Shaping a nanobody for the helical face of a DUF86 protein

How does a binder cover small hydrophobic side chains while satisfying the charged and aromatic groups around them? That is the problem on this helical face of a DUF86 domain-containing protein from a Bacillota bacterium. The structures and outcomes here are all computed predictions, and no binding has been measured.

Target sequence: MTPEEYTQTVKTFNEYLDRMNTAVEHICEDLQESDYQELNMTMPAVVEGLAWIYEAATEFVRLGKIEAGEFHSFEGLVGNLGEAMENHDYLLLHDLMEFELIPLLKRFKIVDDQIN

Starting nanobody: QVQLVETGGGLVQTGGSLRLSCKASGRSISPYDMGWFRQAPGKERDFVAKISWNGRSTTYADSVKGRFTISRDNASNMVYLLMNNLKPEDTAVYYCAAELIPFPPPRRSNSPNYWGQGTQVTVSS

A model of the two together, with the target as the first chain:
Amino acid sequence: MTPEEYTQTVKTFNEYLDRMNTAVEHICEDLQESDYQELNMTMPAVVEGLAWIYEAATEFVRLGKIEAGEFHSFEGLVGNLGEAMENHDYLLLHDLMEFELIPLLKRFKIVDDQIN
Amino acid sequence: QVQLVETGGGLVQTGGSLRLSCKASGRSISPYDMGWFRQAPGKERDFVAKISWNGRSTTYADSVKGRFTISRDNASNMVYLLMNNLKPEDTAVYYCAAELIPFPPPRRSNSPNYWGQGTQVTVSS
């Protein structure tokens, strides 16, 4: 991976993490109010986006930019989110999103002084 | 729920200009990518323009590049489409749309969650 490719990859990854967190925060607000009307419309993109983040994070774990323990926590969390959706457990879904997913995605952002 | 209402359509001569407005209500548009689509009679609904939730990225259909400008004002909950140098082939019903989260790269999907009712634009020869 060239320095230019690395820089672009980090920018793309961090921007999508920010985009995902904005969407997840909005979903959490709806879940808090027991408003499930948007879930079925938005969750396919959320699921696909989390899978993409997972794949991209694998490379950053290999490079030492994301801790392997954090990556394994994310993998487990994605599984738990899927189970909550399948079971229509919206209280659990909210708790997983607000208290586990949002903080974890914030920790996944690549902070690299050379990129600034 | 987001409700989207378009205004600013009408009849205009070839070469003329119009500005479409989209007023959102029910929710702030700030977490949404916002876009415009159009549907000519007997045709499928086509993409026109999109602006990202943070306003830093815009995308246009090739047929409107250089003539149309999308913008957003989150404070007033408004989205705009400035249409210059209008042609008869721009005649269509124009729809405002909102998308909470796009699919990730490389698939930058245009799969809006909410649609307005549409406003008619007619460009006469």

The nanobody's CDR3 loop lies across target M20, A23, A45 and V46 and reaches Y16, E48 and W52, while CDR1 and CDR2 meet target R19, T22 and H26. Mutations are always in the binder, and each mutant is compared with the template, the best design so far.

Q: CDR3's L100 rests against target A23, H26 and T42, and its backbone hydrogen-bonds to R19. What does L100Q do?

A: The mutant ranks far worse, with no reliable pose. A polar amide probably suits this partly hydrophobic spot poorly.

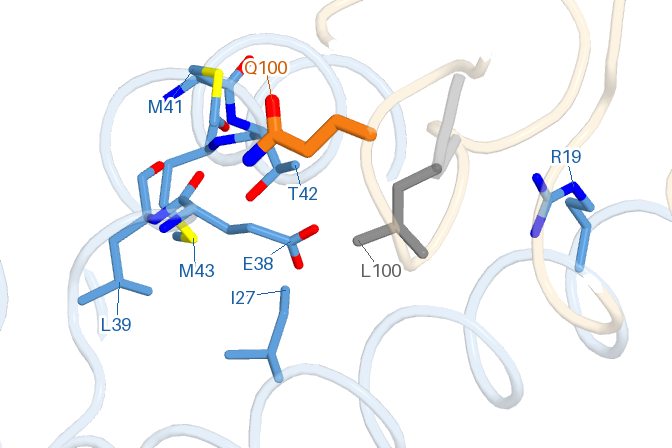
L100Q is overlaid on the template's pose near target R19, E38 and T42, with the old side chain gray, the new one orange and target residues blue. Here and below, any dashes link polar atoms that lie close in one sampled model; the discussion ignores those that don't recur across predictions.

Q: CDR1's R27 touches target H26 and pairs with D30 and D35. In CDR3, P102 meets target Y16 and R19, while P104 covers Y16, E48, G49 and W52. How do R27L, P102I and P104G fare together?

A: They rank far worse, and placement is uncertain. Lost salt bridges or a looser loop could be responsible.

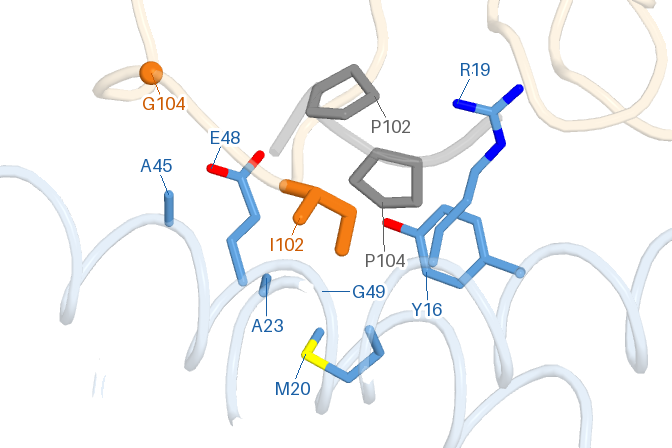
P102I and P104G are shown with target Y16, R19 and E48.

Q: CDR3's F103 lies against target A45 and E48. What if F103Y adds a hydroxyl?

A: This mutant ranks far better and becomes the template. The ring keeps both contacts and adds target P44. Elsewhere, binder Y32 gains packing with target E38, and binder W53 reaches target D18 and hydrogen-bonds to T22. A polar tip may suit this edge of the site and help the whole nanobody settle.

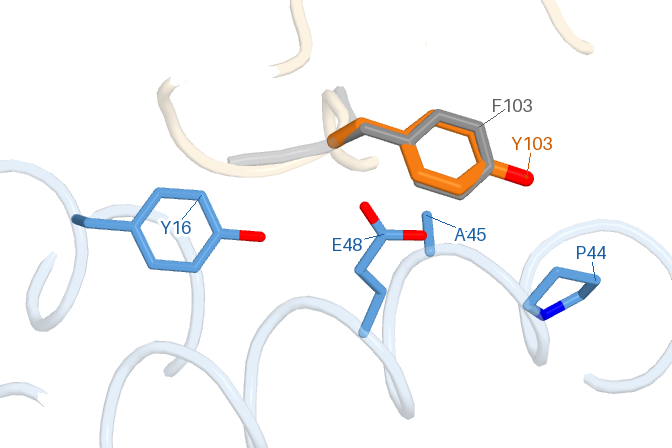
F103Y is shown with target P44, A45 and E48.

Q: Binder P104 sits on target Y16, E48, G49 and W52. What comes of P104V?

A: It ranks far worse. Valine retains only E48 and W52, and binder W53 loses its hydrogen bond to target T22. With these neighbours, proline probably helps shape the loop.

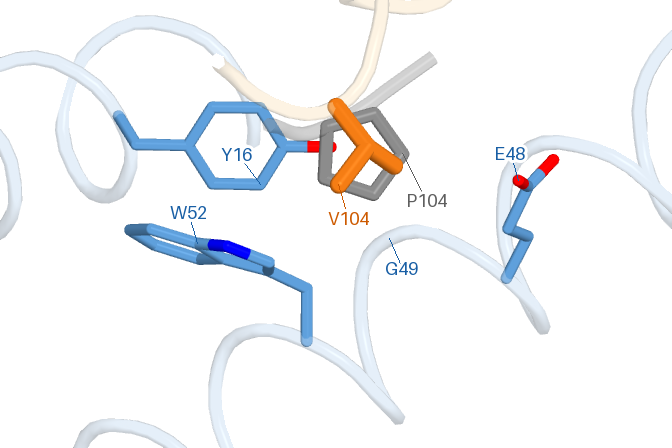
P104V is shown with target Y16, E48, G49 and W52.

Q: CDR3's R107 leans on target E48 and forms a salt bridge with it. How does R107L compare?

A: The mutant ranks worse. Leucine only grazes E48, so the missing charge pair is the likely cost.

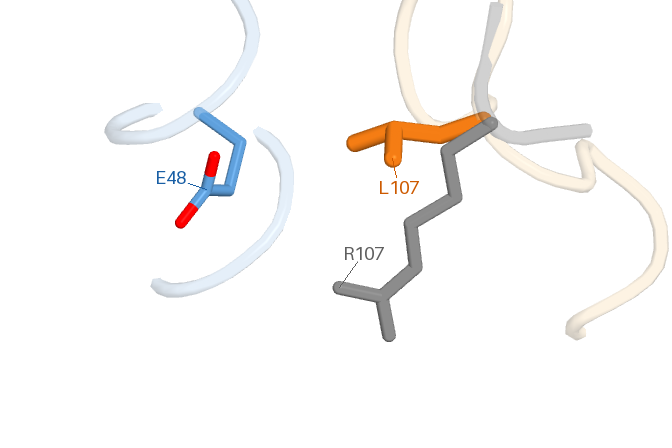
R107L is shown with target E48.

Q: CDR3's E99 hydrogen-bonds to target R19 through its backbone. What follows from E99I?

A: The design ranks far worse. That bond survives, while binder I101 trades target M20 for A45. These contacts do not readily explain so large a drop.

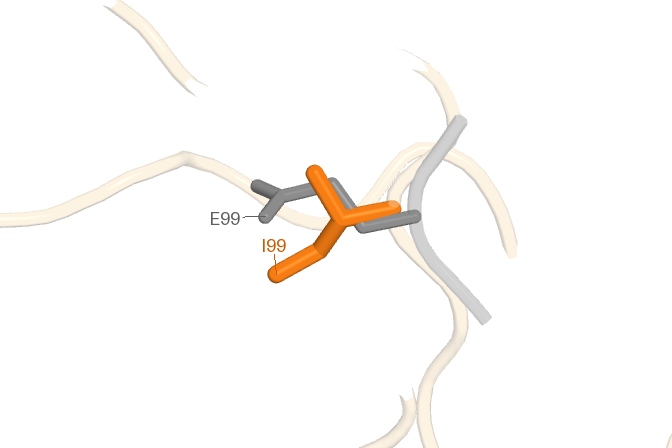
E99I is shown with no target residue close enough to draw.

Q: CDR1's P31 meets target R19 and H26. In CDR3, P105 meets target W52, R107 pairs with target E48, and Y114 touches target E38 and M41. What about P31T, P105R, R107K and Y114E?

A: The combination ranks far worse and yields no dependable pose. Repulsion between the new glutamate and target E38 is one possible cause.

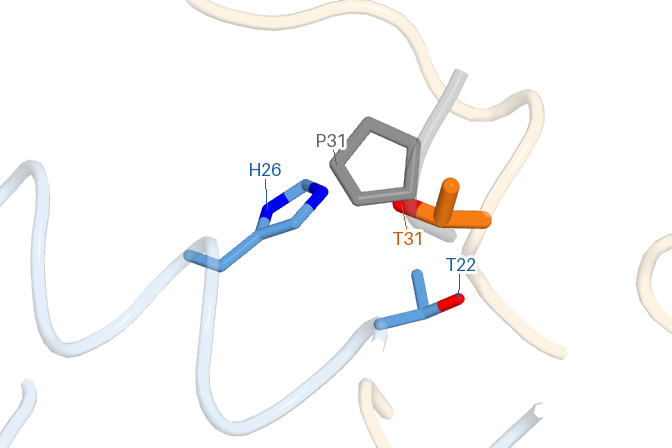
P31T is shown with target T22 and H26.

Q: CDR1's Y32 hydrogen-bonds to target H26 and E38, and CDR3's I101 touches target Y16, M20 and A23. Binder R107 and Y114 contact the target as before. How do Y32Q, I101Y, R107Y and Y114H fare?

A: Together they rank far worse, without a clear docking position. Tyrosine may crowd the hydrophobic patch, though several polar contacts are also at stake.

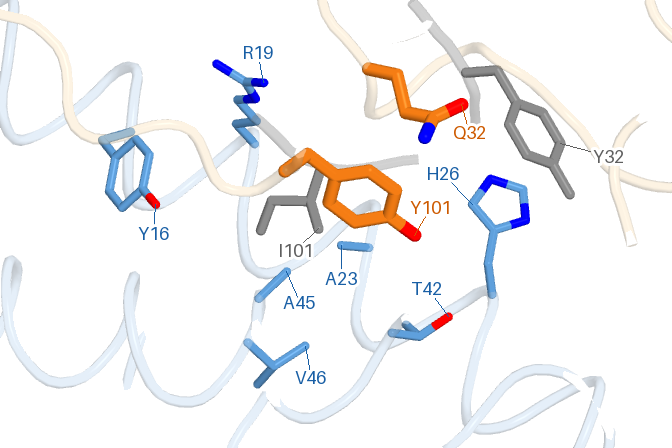
I101Y and Y32Q are shown with target Y16, A23 and H26.

Q: CDR1's D33 pairs with target R19, binder P102 meets target Y16 and R19, and binder P104 lies by target W52. What do D33I, P102L and P104W do?

A: They rank far worse. The pose shifts, putting leucine on target Y16, M20, A23 and A45 and tryptophan on T22, A23 and H26, while isoleucine makes no lasting contact. Added bulk and the lost salt bridge may both displace the nanobody.

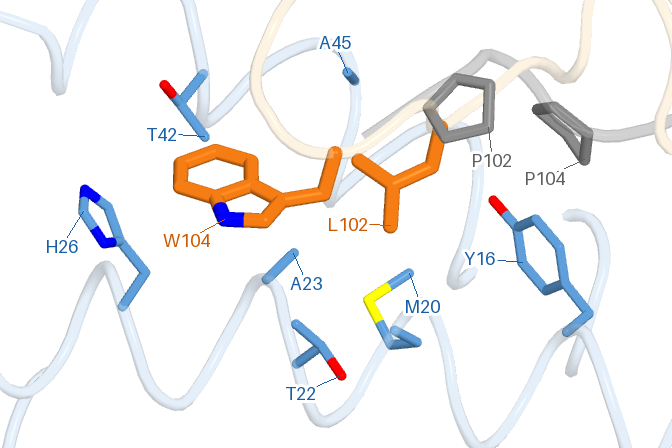
P102L and P104W are shown with target M20, A23 and H26.

Q: Binder P31 touches target H26, and its backbone hydrogen-bonds to R19. What does P31I do alone?

A: It ranks far worse, leaving the pose unresolved. In this template, CDR1 may rely on proline's rigidity.

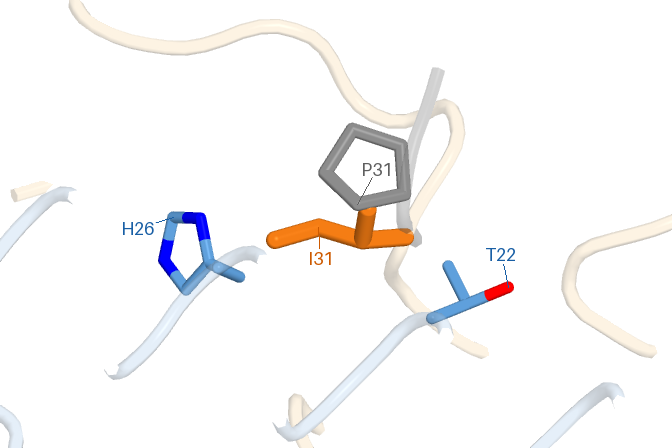
P31I is shown with target T22 and H26.

Q: CDR1's S30 has no consistent partner on the target. What is the effect of S30D?

A: The mutant ranks about the same, so the template stays. Aspartate finds no partner either, which probably explains the indifference.

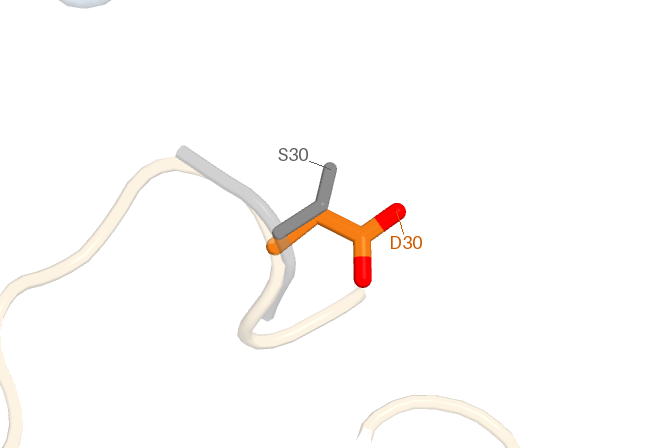
S30D is shown with no target residue within drawing range.

Q: Binder R27 and P31 both touch target H26, binder L100 nestles among target A23, H26, I27, E38 and T42, and binder P105 meets target W52. What about R27Y, P31I, L100E and P105G?

A: This set ranks far worse and cannot be placed reliably. Burying a charge beside target E38 is a plausible contributor.

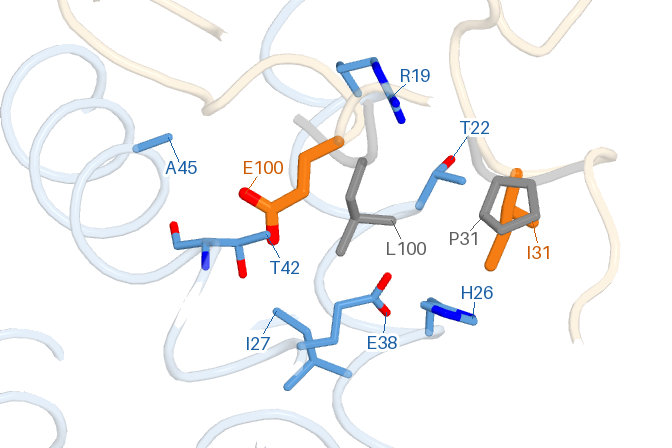
L100E and P31I are overlaid on the template's pose near target H26, E38 and T42.

Q: Binder P31 meets target R19 and H26, and CDR2's W53 covers target D18, R19 and T22. Binder P102 meets target Y16 and R19, while binder P106 has no stable contact. How do P31I, W53Y, P102V and P106G fare?

A: The mutant ranks better, and all four mutations enter the template. Valine keeps the backbone bond to target Y16 and reaches M20, A45 and V46. Isoleucine touches target H26, tyrosine covers R19 and T22, and glycine stays free. Binder R27 leaves target H26 and D35 for E38. Valine's hydrophobic fit may help, but no mutation can be credited separately. Since P31I alone ranks far worse, context evidently matters.

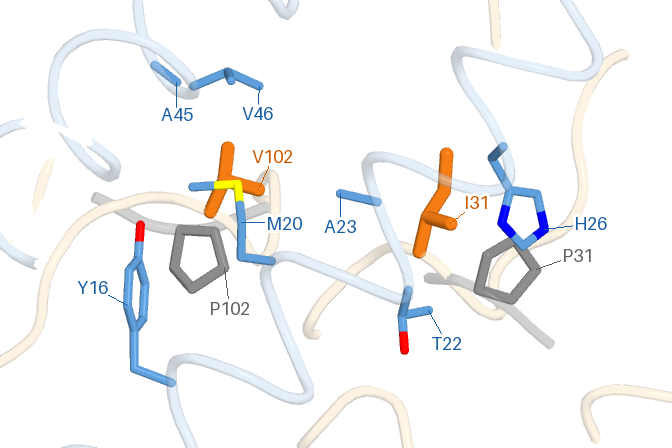
P102V and P31I are shown with target M20, H26, A45 and V46.

Q: Binder S30 and Y32 now hydrogen-bond to target H26 and E38, respectively. Binder I101 touches target R19, T22 and A23, and binder Y103 rests on target A45. What comes of S30R, Y32K, I101V and Y103D?

A: They rank far worse. Lysine pairs with target E38 and valine retains A23 and the backbone bond to R19, but arginine has no steady partner and aspartate only skims Y16 and A45. Losing the aromatic ring may outweigh the new salt bridge.

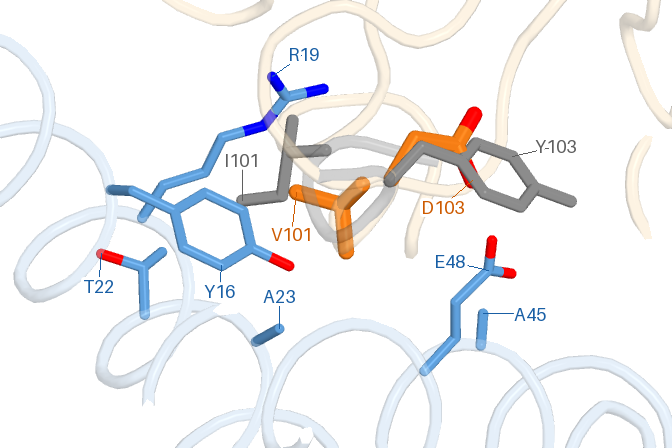
I101V and Y103D are shown with target R19, A23 and A45.

Q: Binder Y32 bonds to target E38, binder V102 covers target M20, A45 and V46, and binder P104 touches target E48 and W52. What do Y32F, V102W and P104D do?

A: The result ranks far worse, with no trustworthy pose. Tryptophan may be too large, aspartate may repel E48, and phenylalanine lacks the hydrogen-bonding hydroxyl.

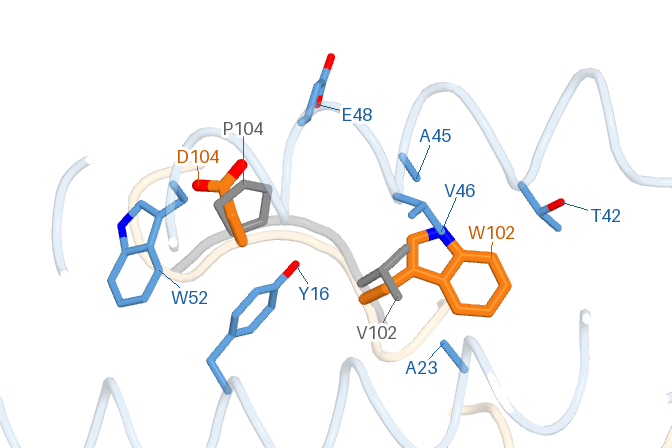
V102W and P104D are shown with target A45, V46, E48 and W52.

Q: Binder Y53 covers target R19 and T22, binder L100 touches target T42, and binder V102 occupies the hydrophobic patch. How do Y53D, L100Y and V102Y compare?

A: They rank far worse. Binder Y100 adds a hydrogen bond to target E38, and binder Y102 exchanges target M20 for A23 and T42, but aspartate hardly reaches R19. Lost CDR2 packing or crowding in CDR3 could be responsible.

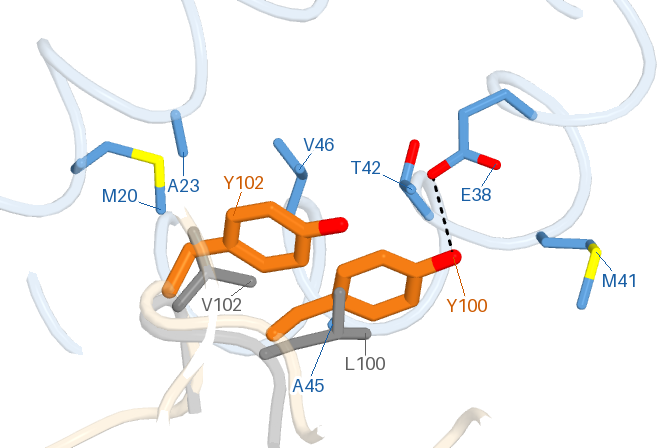
V102Y and L100Y are shown with target M20, E38 and T42.

Q: With binder S30 now hydrogen-bonded to target H26, what does S30D do?

A: The ranking is essentially unchanged, and the template stays. Aspartate keeps the bond and rests against H26, apparently an even substitute.

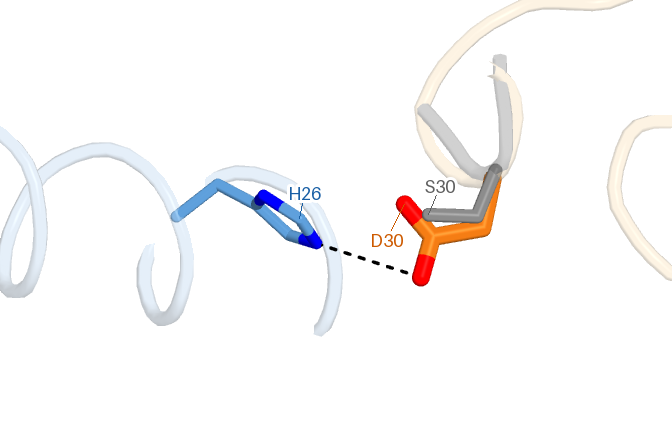
S30D is shown with target H26.

Q: Binder S30 bonds to target H26, binder I101 touches target R19, T22 and A23, and binder P104 meets target E48 and W52. What about S30D, I101A and P104V?

A: This mutant ranks better and becomes the template. Aspartate and valine preserve their predecessors' contacts, while alanine keeps only the backbone bond to R19. Binder V102 gains target A23 and binder I31 gains target T22, although binder Y32 and R107 lose their polar links to target E38 and E48. The smaller alanine may let its neighbours settle closer, and the remodelled loop seems to tolerate P104V, but neither effect is isolated.

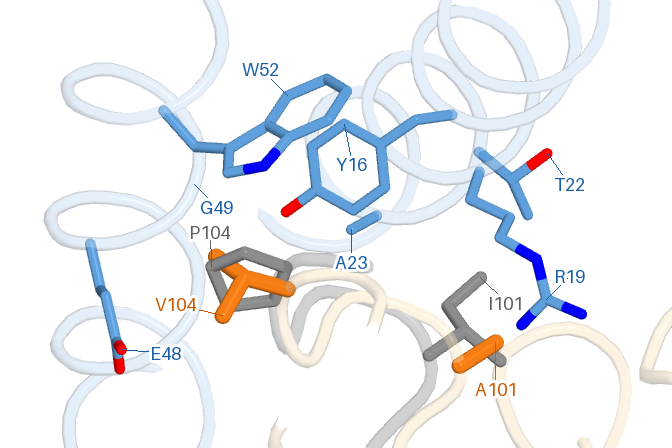
P104V and I101A are shown with target R19, A23, E48 and W52.

That mutant is the best overall, ranking far better than the start with a confidently predicted interface. It carries S30D, P31I, W53Y, I101A, P102V, F103Y, P104V and P106G.

Final sequence: QVQLVETGGGLVQTGGSLRLSCKASGRSIDIYDMGWFRQAPGKERDFVAKISYNGRSTTYADSVKGRFTISRDNASNMVYLLMNNLKPEDTAVYYCAAELAVYVPGRRSNSPNYWGQGTQVTVSS

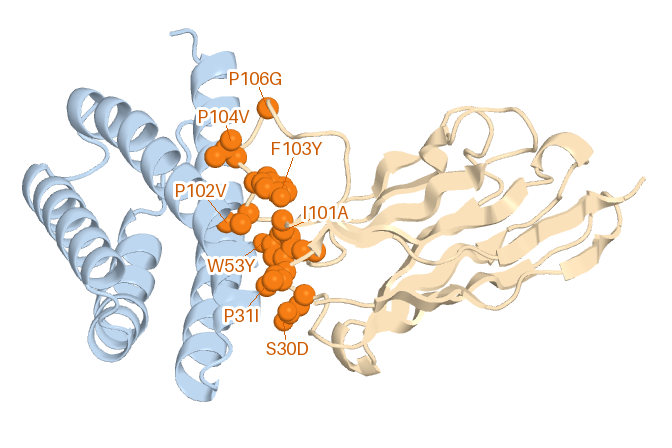
The final complex is shown with the target pale blue, the binder pale orange and side chains that differ from the start as orange spheres.

The predictions favor compact hydrophobic side chains along CDR3: L100 on target T42, A101 beside a V102 that covers target M20, A23, A45 and V46, and V104 and P105 against target W52. Backbone hydrogen bonds tie this stretch to target R19 and Y16. Tyrosine at binder position 103, against target A45, is the only gain traced to a single mutation.

Around that core, the favored design places aromatic Y53 over target R19 and T22, and hydrophobic I31 and hydrogen-bonding D30 against target H26. Salt bridges join binder D33 to target R19, and binder R27 to target D30 and E38.

The predictions disfavor glutamine at binder position 100, isoleucine at 99 and leucine at 107. Large aromatics at 101, 102 or 104 and acids at 100, 103, 104 or 114 also appear unwelcome, though that evidence comes only from combined mutations. Replacing binder P31 or P104 is favored only alongside other changes.